Q: How does an antibody grip a site that mixes positively charged arginines and lysine with aromatic rings and a proline-rich loop? The target is a PadR family transcriptional regulator from Actinomycetes, and the binder is an antibody Fv.

Target sequence: MPPQPTATQLRKGVLELAILTLLAEEESYGAELVDRLSHHPGLAAPAGTVYPLLTRLTRAKALTTRWQESPVGPPRKYYSLTREGHELRTTLTEDWRLLVDAMTTLLPDPA

Starting design: VH: QVQLVQSGAEVKKPGASVKVSCKAFGYTFTTYLIHWVRQAPGQGLEWVGWIDPDNGDTNYAQKFQGRVTMTRDTSISTAYMELSRLRSDDTAVYYCARDDYDIDTFDIWGQGTMVTVSS VL: DIQMTQSPSSVSASVGDRVTIACRASESIRKNLNWYQQRPGKAPQLLIYAADELLSGVPSRFSGSGSGTDFTLTINSLQPEDFATYYCQQFDPNITTFGGGTKLEIK

Modelled complex:
Amino acid sequence: MPPQPTATQLRKGVLELAILTLLAEEESYGAELVDRLSHHPGLAAPAGTVYPLLTRLTRAKALTTRWQESPVGPPRKYYSLTREGHELRTTLTEDWRLLVDAMTTLLPDPA
Amino acid sequence: QVQLVQSGAEVKKPGASVKVSCKAFGYTFTTYLIHWVRQAPGQGLEWVGWIDPDNGDTNYAQKFQGRVTMTRDTSISTAYMELSRLRSDDTAVYYCARDDYDIDTFDIWGQGTMVTVSS
Amino acid sequence: DIQMTQSPSSVSASVGDRVTIACRASESIRKNLNWYQQRPGKAPQLLIYAADELLSGVPSRFSGSGSGTDFTLTINSLQPEDFATYYCQQFDPNITTFGGGTKLEIK
Repeated sequence: MPPQPTATQLRKGVLELAILTLLAEEESYGAELVDRLSHHPGLAAPAGTVYPLLTRLTRAKALTTRWQESPVGPPRKYYSLTREGHELRTTLTEDWRLLVDAMTTLLPDPA
Repeated sequence: QVQLVQSGAEVKKPGASVKVSCKAFGYTFTTYLIHWVRQAPGQGLEWVGWIDPDNGDTNYAQKFQGRVTMTRDTSISTAYMELSRLRSDDTAVYYCARDDYDIDTFDIWGQGTMVTVSS
Repeated sequence: DIQMTQSPSSVSASVGDRVTIACRASESIRKNLNWYQQRPGKAPQLLIYAADELLSGVPSRFSGSGSGTDFTLTINSLQPEDFATYYCQQFDPNITTFGGGTKLEIK
């Protein structure tokens, strides 16, 4: 069984913030969010990665859900940010900026 | 082909502990929650709690707080439920079930494990 | 916690009959309600999700309705294989609860 790639681990660390940020722009159902992530190179993630994150964020009360009727299939479960979700997004944004500053200092300058 | 297979029946005395296993086949174990539900003879279904196999997070029904522990071993795709300080009214069939979070249901159930608590 | 009250606790009916089972939530759960069938000695099986959505492969004689606090499972033209116990379930990402069950006995 191959080890999980290092790039996958790095991406997983920022994926929570990406999801919160996309949902702050507009509520989404799960498959739609996977598609929205795919439009940002480097942030694309499969449903098997995204759905457990959505479940964890909902159980932590950072997200809430509602059912919306669908004319062509089962109703869709839409996710949106709660007040706690917006607060978490703000905290993670601050942490990300500090991480970016630190890594910019540590990484070699372009030749 | 997707299935949950549980460990065999257990007979225990009051005050003992029991640990029931639930092995997942045919899907990626860490991408779905596992719930535990019990059913006393002739009675209805009673939710015990869930475990997130990805990170080990749990949530237990208030009735079982302090007596139940849910764990998992991702290397063998197996979830566990341990119930301690057993009483005769813990006699039940214990089921594990997979949470299908696209439709908020339990879509796959294990076959059940009978736990009998008697002196 | 949300309490689910299911009625009747049992019903006896003949093949071909129409049977209705009720489920009531202690507070609004919108459409977050599922119905399961449990045959003797077997694990429960999902029939209906989101109050009224029939799972693929479930016979069309089964239907669900309701929203808010009051929900109904209906079996039209009862068949011998429908002898089972039926449970409603409210679903919440943190905590889920089941109704007490309705045992359907066929004469």

A: It has to find partners for the charges while covering the nonpolar surfaces. All structures and outcomes here are predictions drawn from a modelled interface, not measurements. Binder residues are marked heavy or light, and numbering runs sequentially along each chain.

Q: The first round is heavy p.Tyr101Leu. How does it fare?

A: It is predicted to be deleterious. In CDR-H3, heavy Tyr101 rests against target Tyr51, and its backbone hydrogen-bonds to target Lys77. The leucine variant cannot be placed reliably, so the cause is unclear, and tyrosine stays.

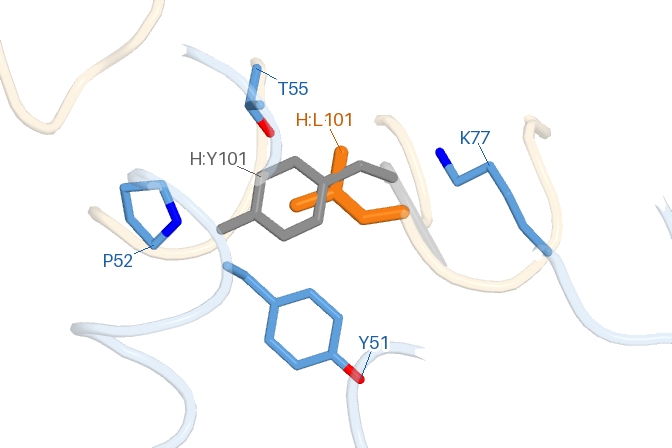
Heavy p.Tyr101Leu, with the old side chain in gray, the new one in orange, and target Tyr51, Pro52, Thr55 and Lys77 in blue. The close-ups each come from a single predicted structure, whose polar contacts are dashed; the text follows the consensus of the predictions, so the two can differ.

Q: What about heavy p.Trp50Tyr?

A: That is a poorer predicted binder than the start. The CDR-H2 tryptophan lies against target Arg59. Its broad ring may cover an arginine better than tyrosine can, though the variant's binding geometry is too uncertain to confirm this.

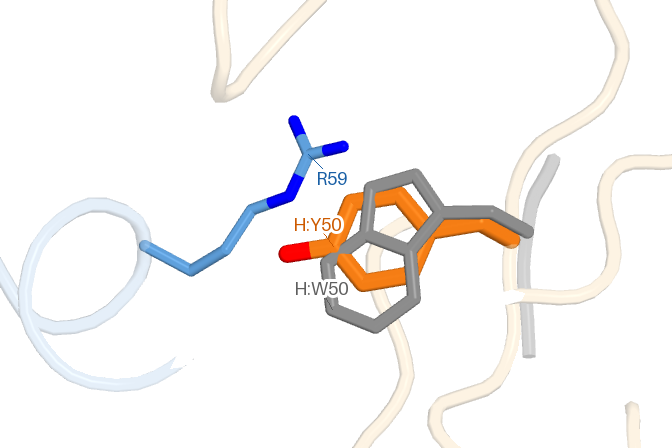
Heavy p.Trp50Tyr beside target Arg59.

Q: And light p.Phe91Met?

A: The modelled interface deteriorates. This CDR-L3 phenylalanine only grazes target Arg59, and the methionine variant has no dependable placement. So faint a contact explains little; perhaps the ring supports the neighboring loops.

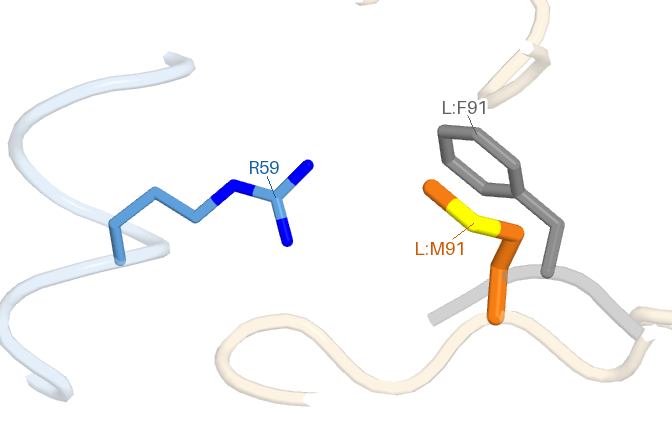
Light p.Phe91Met with target Arg59.

Q: What does heavy p.Asp104Phe do?

A: It is predicted to diminish binding. The CDR-H3 aspartate sits against target Trp67 and Lys77, forming a salt bridge with the lysine. Where phenylalanine would settle is unresolved, but it cannot supply that charge pair, which probably matters.

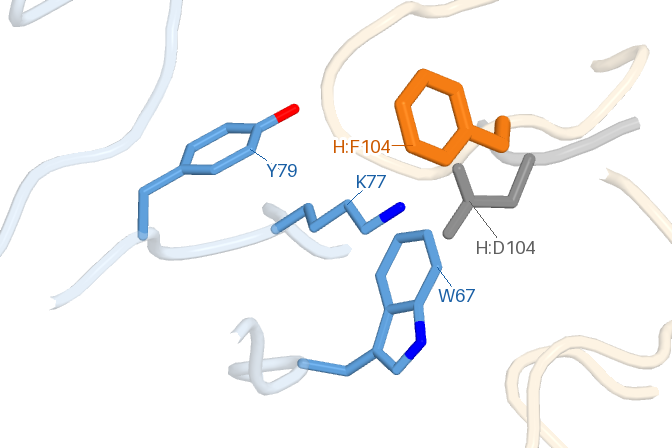
Heavy p.Asp104Phe with target Trp67, Lys77 and Tyr79.

Q: How does heavy p.Asp54Gln compare?

A: This substitution is predicted to be deleterious. Heavy Asp54, in CDR-H2, makes a salt bridge with target Arg56. The variant yields no trustworthy arrangement, but a neutral amide is plausibly a weaker partner for arginine than a carboxylate.

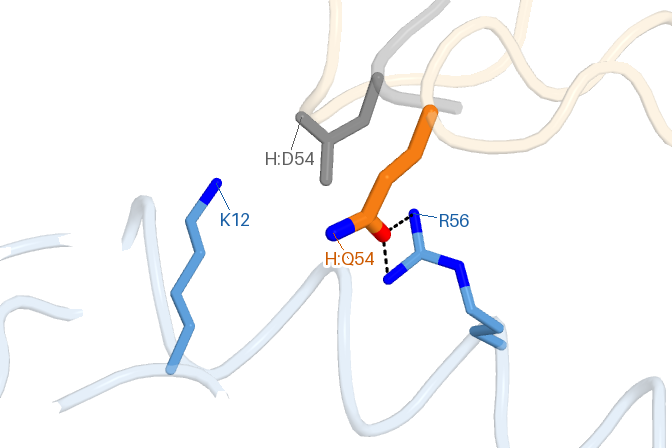
Heavy p.Asp54Gln with target Lys12 and Arg56.

Q: What happens with heavy p.Tyr101Met?

A: It is a poorer predicted binder, so the start remains the best design so far. Flexible methionine replaces the ring that meets target Tyr51. As with leucine, the complex is too uncertain to show which contacts survive.

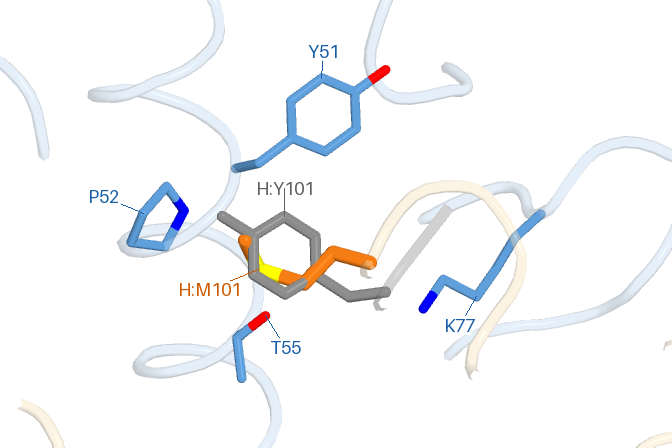
Heavy p.Tyr101Met among target Tyr51, Pro52, Thr55 and Lys77.

Q: And light p.Glu53Tyr?

A: The modelled interface improves greatly, and this becomes the best design so far. The CDR-L2 glutamate touches target Pro75 but sits near target Glu69, another negative charge. Tyrosine instead spreads across target Gly73, Pro74 and Pro75. Relief of repulsion and the fit of an aromatic ring against prolines probably both help.

Other contacts shift too. Light Tyr49 leaves target Pro74 and, along with light Ala50, meets target Trp67. Target Arg59 gains a salt bridge with heavy Asp52, while losing one with heavy Asp99 and a hydrogen bond with the backbone of light Pro93.

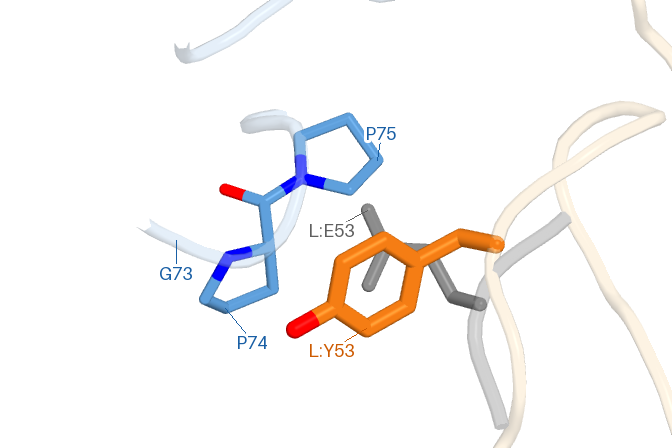
Light p.Glu53Tyr with target Gly73, Pro74 and Pro75.

Q: On that background, what does light p.Asn94Thr do?

A: It is predicted to diminish binding. The CDR-L3 asparagine leans on target Arg59 and hydrogen-bonds to its backbone, whereas the shorter threonine hardly reaches it. Heavy Asp99 and light Pro93 regain their bonds to that arginine and heavy Asp52 loses its own, apparently an unfavorable trade overall.

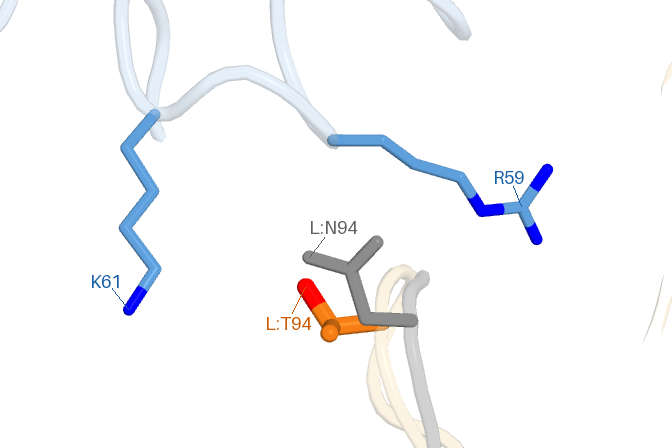
Light p.Asn94Thr with target Arg59 and Lys61.

Q: What about heavy p.Asp52His?

A: That is a far poorer predicted binder. In the best design so far, this CDR-H2 aspartate pairs with both target Arg56 and Arg59. Histidine has no reliable placement, and losing a negative charge shared by two arginines is the likely cost.

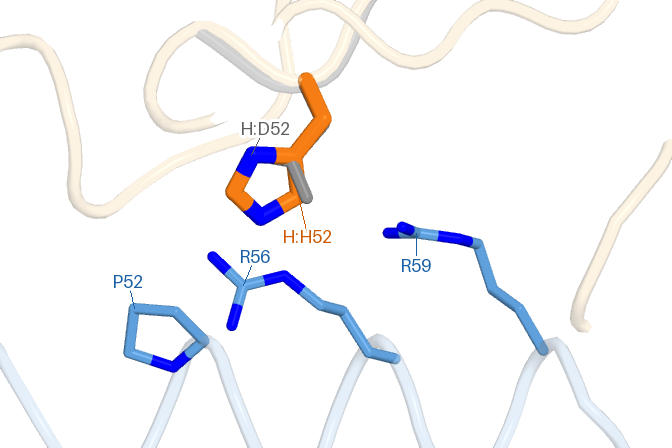
Heavy p.Asp52His laid onto the earlier design's pose, with target Pro52, Arg56 and Arg59.

Q: And heavy p.Asp52Gln at the same position?

A: The modelled interface deteriorates sharply. Glutamine touches target Pro52 and makes neither salt bridge. Heavy Asp54 also loses target Arg56, and heavy Leu33 loses target Arg59. Several gains evidently fail to compensate, including contact between heavy Ile103 and target Trp67 and a hydrogen bond joining the backbones of heavy Asp102 and target Lys77.

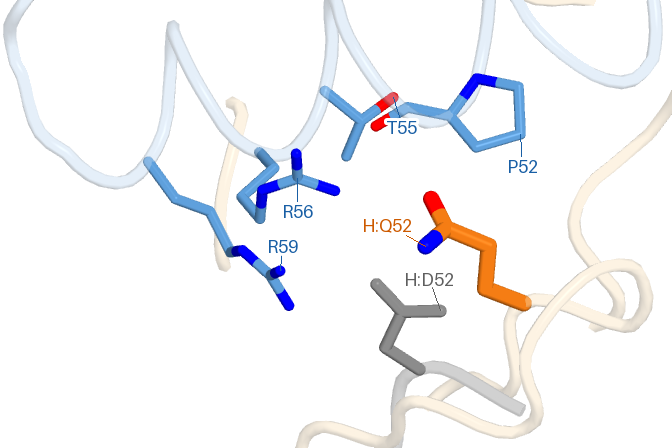
Heavy p.Asp52Gln with target Pro52, Thr55, Arg56 and Arg59.

Q: How does heavy p.Asp52Tyr turn out?

A: It is predicted to be strongly deleterious, and its geometry is uncertain. Three differently shaped replacements all give up the charge that pairs with target Arg56 and Arg59, which suggests that the small carboxylate is what counts here.

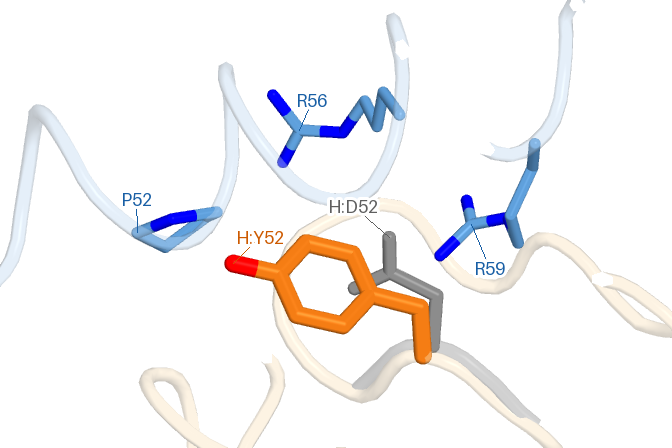
Heavy p.Asp52Tyr overlaid on the earlier design's pose, with target Pro52, Arg56 and Arg59.

Q: What comes of light p.Asn94Trp?

A: The result is a poorer predicted binder. Tryptophan still contacts target Arg59 but lacks the hydrogen bond to its backbone. Light Asp52 no longer sits near the like charge of target Glu69, yet that is not enough. Threonine loses the same hydrogen bond, so it may be the reason asparagine is favored.

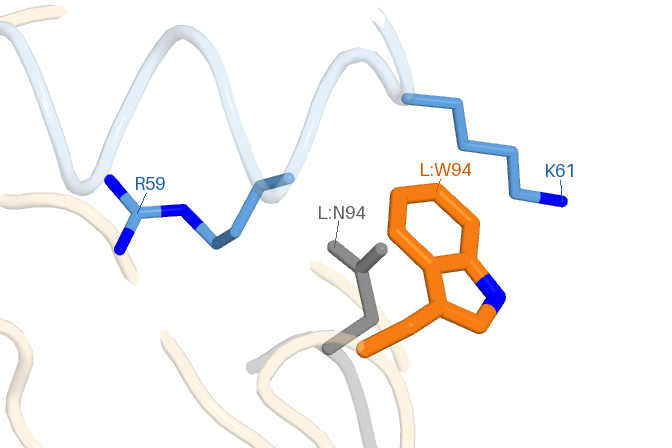
Light p.Asn94Trp beside target Arg59 and Lys61.

Q: And the round with heavy p.Asp57Tyr?

A: It is predicted to diminish binding greatly. The contacts do not explain why: this CDR-H2 aspartate has no persistent target partner, and the variant cannot be positioned with confidence. Lost negative charge and added bulk are both possible causes.

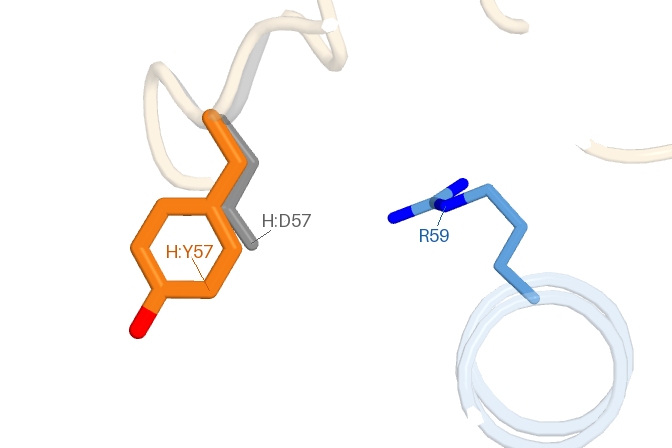
Heavy p.Asp57Tyr laid onto the earlier design's pose, with target Arg59.

Q: What does light p.Ala50Met do?

A: The modelled interface deteriorates markedly. The CDR-L2 alanine lies against target Trp67. There may be room for little more than a methyl group, although no dependable model of the variant shows a clash.

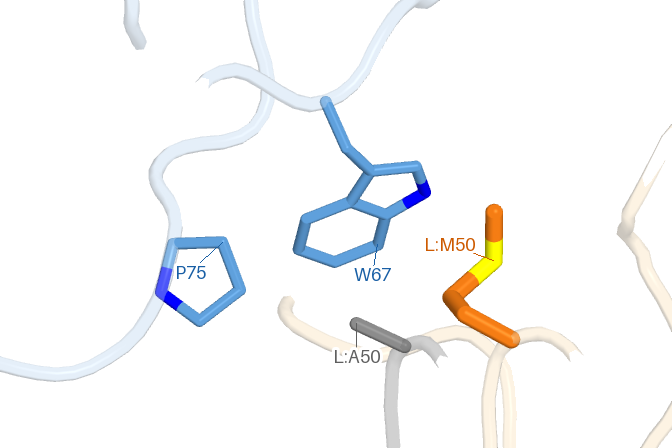
Light p.Ala50Met with target Trp67 and Pro75.

Q: How about heavy p.Asp102Lys?

A: It is predicted to boost binding, and joins light Tyr53 in the best design so far. The CDR-H3 aspartate hydrogen-bonds to target Tyr51, while lysine rests against that residue. Its long, positively tipped chain may suit the aromatic ring better, but the effects of shape and charge cannot be separated.

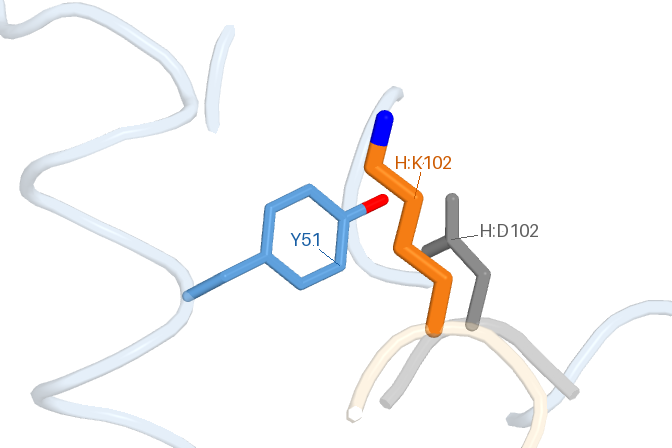
Heavy p.Asp102Lys beside target Tyr51.

Q: What follows from heavy p.Tyr101Gly?

A: It is predicted to be neutral, and tyrosine is kept. Glycine gives up the packing against target Tyr51 but retains the hydrogen bond from its backbone to target Lys77. The ring thus seems dispensable here, so its loss alone may not explain the leucine and methionine results, although those come from a different background.

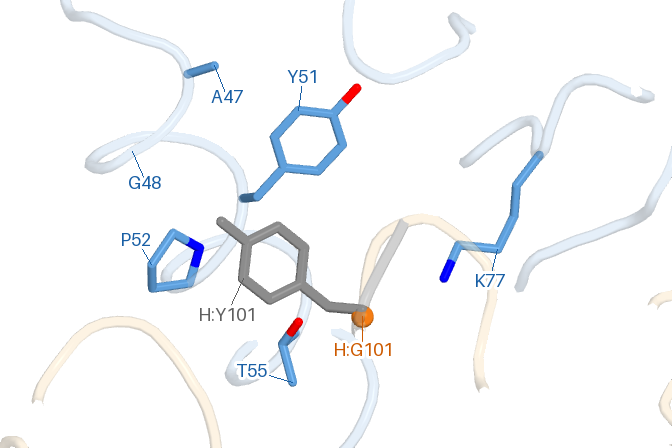
Heavy p.Tyr101Gly with target Ala47, Gly48, Tyr51, Pro52, Thr55 and Lys77.

Q: And heavy p.Leu33Asp?

A: This substitution is predicted to be beneficial and is carried forward. The CDR-H1 leucine simply touches target Arg59, whereas aspartate forms a salt bridge with it. A complementary charge appears to serve this spot better than a hydrophobic contact.

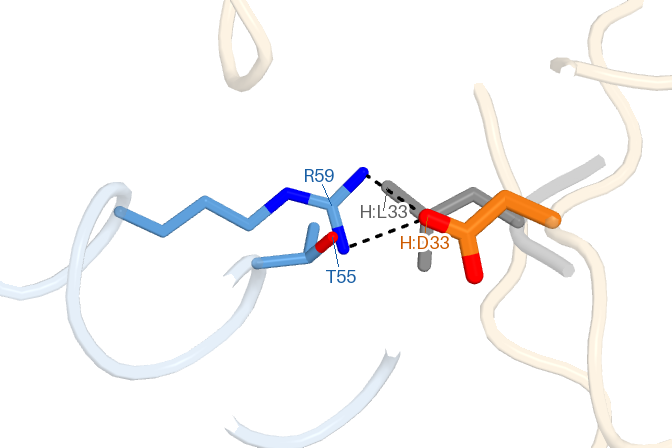
Heavy p.Leu33Asp with target Thr55 and Arg59.

Q: What does heavy p.Thr28Ser do?

A: The modelled interface is essentially unchanged, so threonine stays. Neither residue keeps a lasting contact with the target from this CDR-H1 position, which fits the indifference to a missing methyl group.

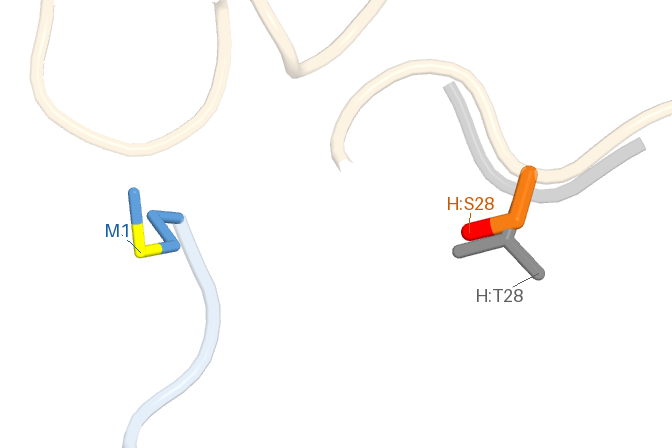
Heavy p.Thr28Ser with target Met1.

Q: Which design ranks highest overall?

A: The one combining light p.Glu53Tyr + heavy p.Asp102Lys + heavy p.Leu33Asp. It is a far better predicted binder than the start, and its interface is modelled with confidence.

Final design: VH: QVQLVQSGAEVKKPGASVKVSCKAFGYTFTTYDIHWVRQAPGQGLEWVGWIDPDNGDTNYAQKFQGRVTMTRDTSISTAYMELSRLRSDDTAVYYCARDDYKIDTFDIWGQGTMVTVSS VL: DIQMTQSPSSVSASVGDRVTIACRASESIRKNLNWYQQRPGKAPQLLIYAADYLLSGVPSRFSGSGSGTDFTLTINSLQPEDFATYYCQQFDPNITTFGGGTKLEIK

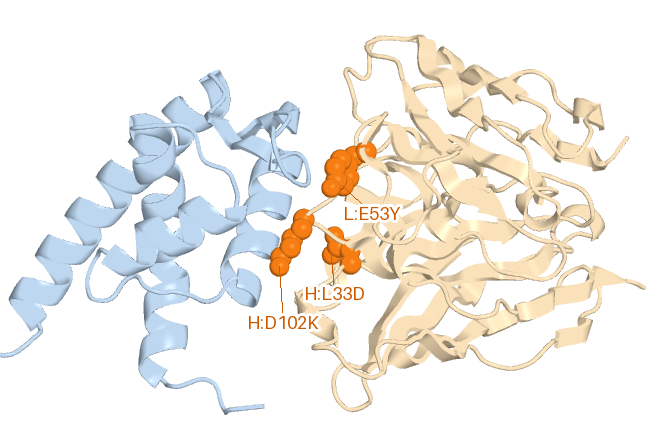
The whole final complex, with the target in pale blue, the binder in pale orange, and side chains that differ from the start as orange spheres.

Q: So what does this target want from a binder?

A: The predictions favor short acidic side chains facing its basic residues. In the final design, heavy Asp52 and Asp54 pair with target Arg56, heavy Asp33 with target Arg59, and heavy Asp104 with target Lys77. Heavy Trp50, light Pro93 and light Asn94 further enclose target Arg59.

Elsewhere they favor packing matched to the surface: aromatic light Tyr53 on the target loop from Gly73 to Pro75, small light Ala50 against target Trp67, and long heavy Lys102 against target Tyr51. At heavy position 101, the backbone hydrogen bond may matter more than the ring, yet leucine and methionine are disfavored.

They argue against glutamate at light position 53 near target Glu69, bulk at light position 50, and removing the salt-bridging aspartates, especially heavy Asp52. They also favor keeping heavy Asp57 and light Phe91, so a residue with little direct contact is not necessarily free to change.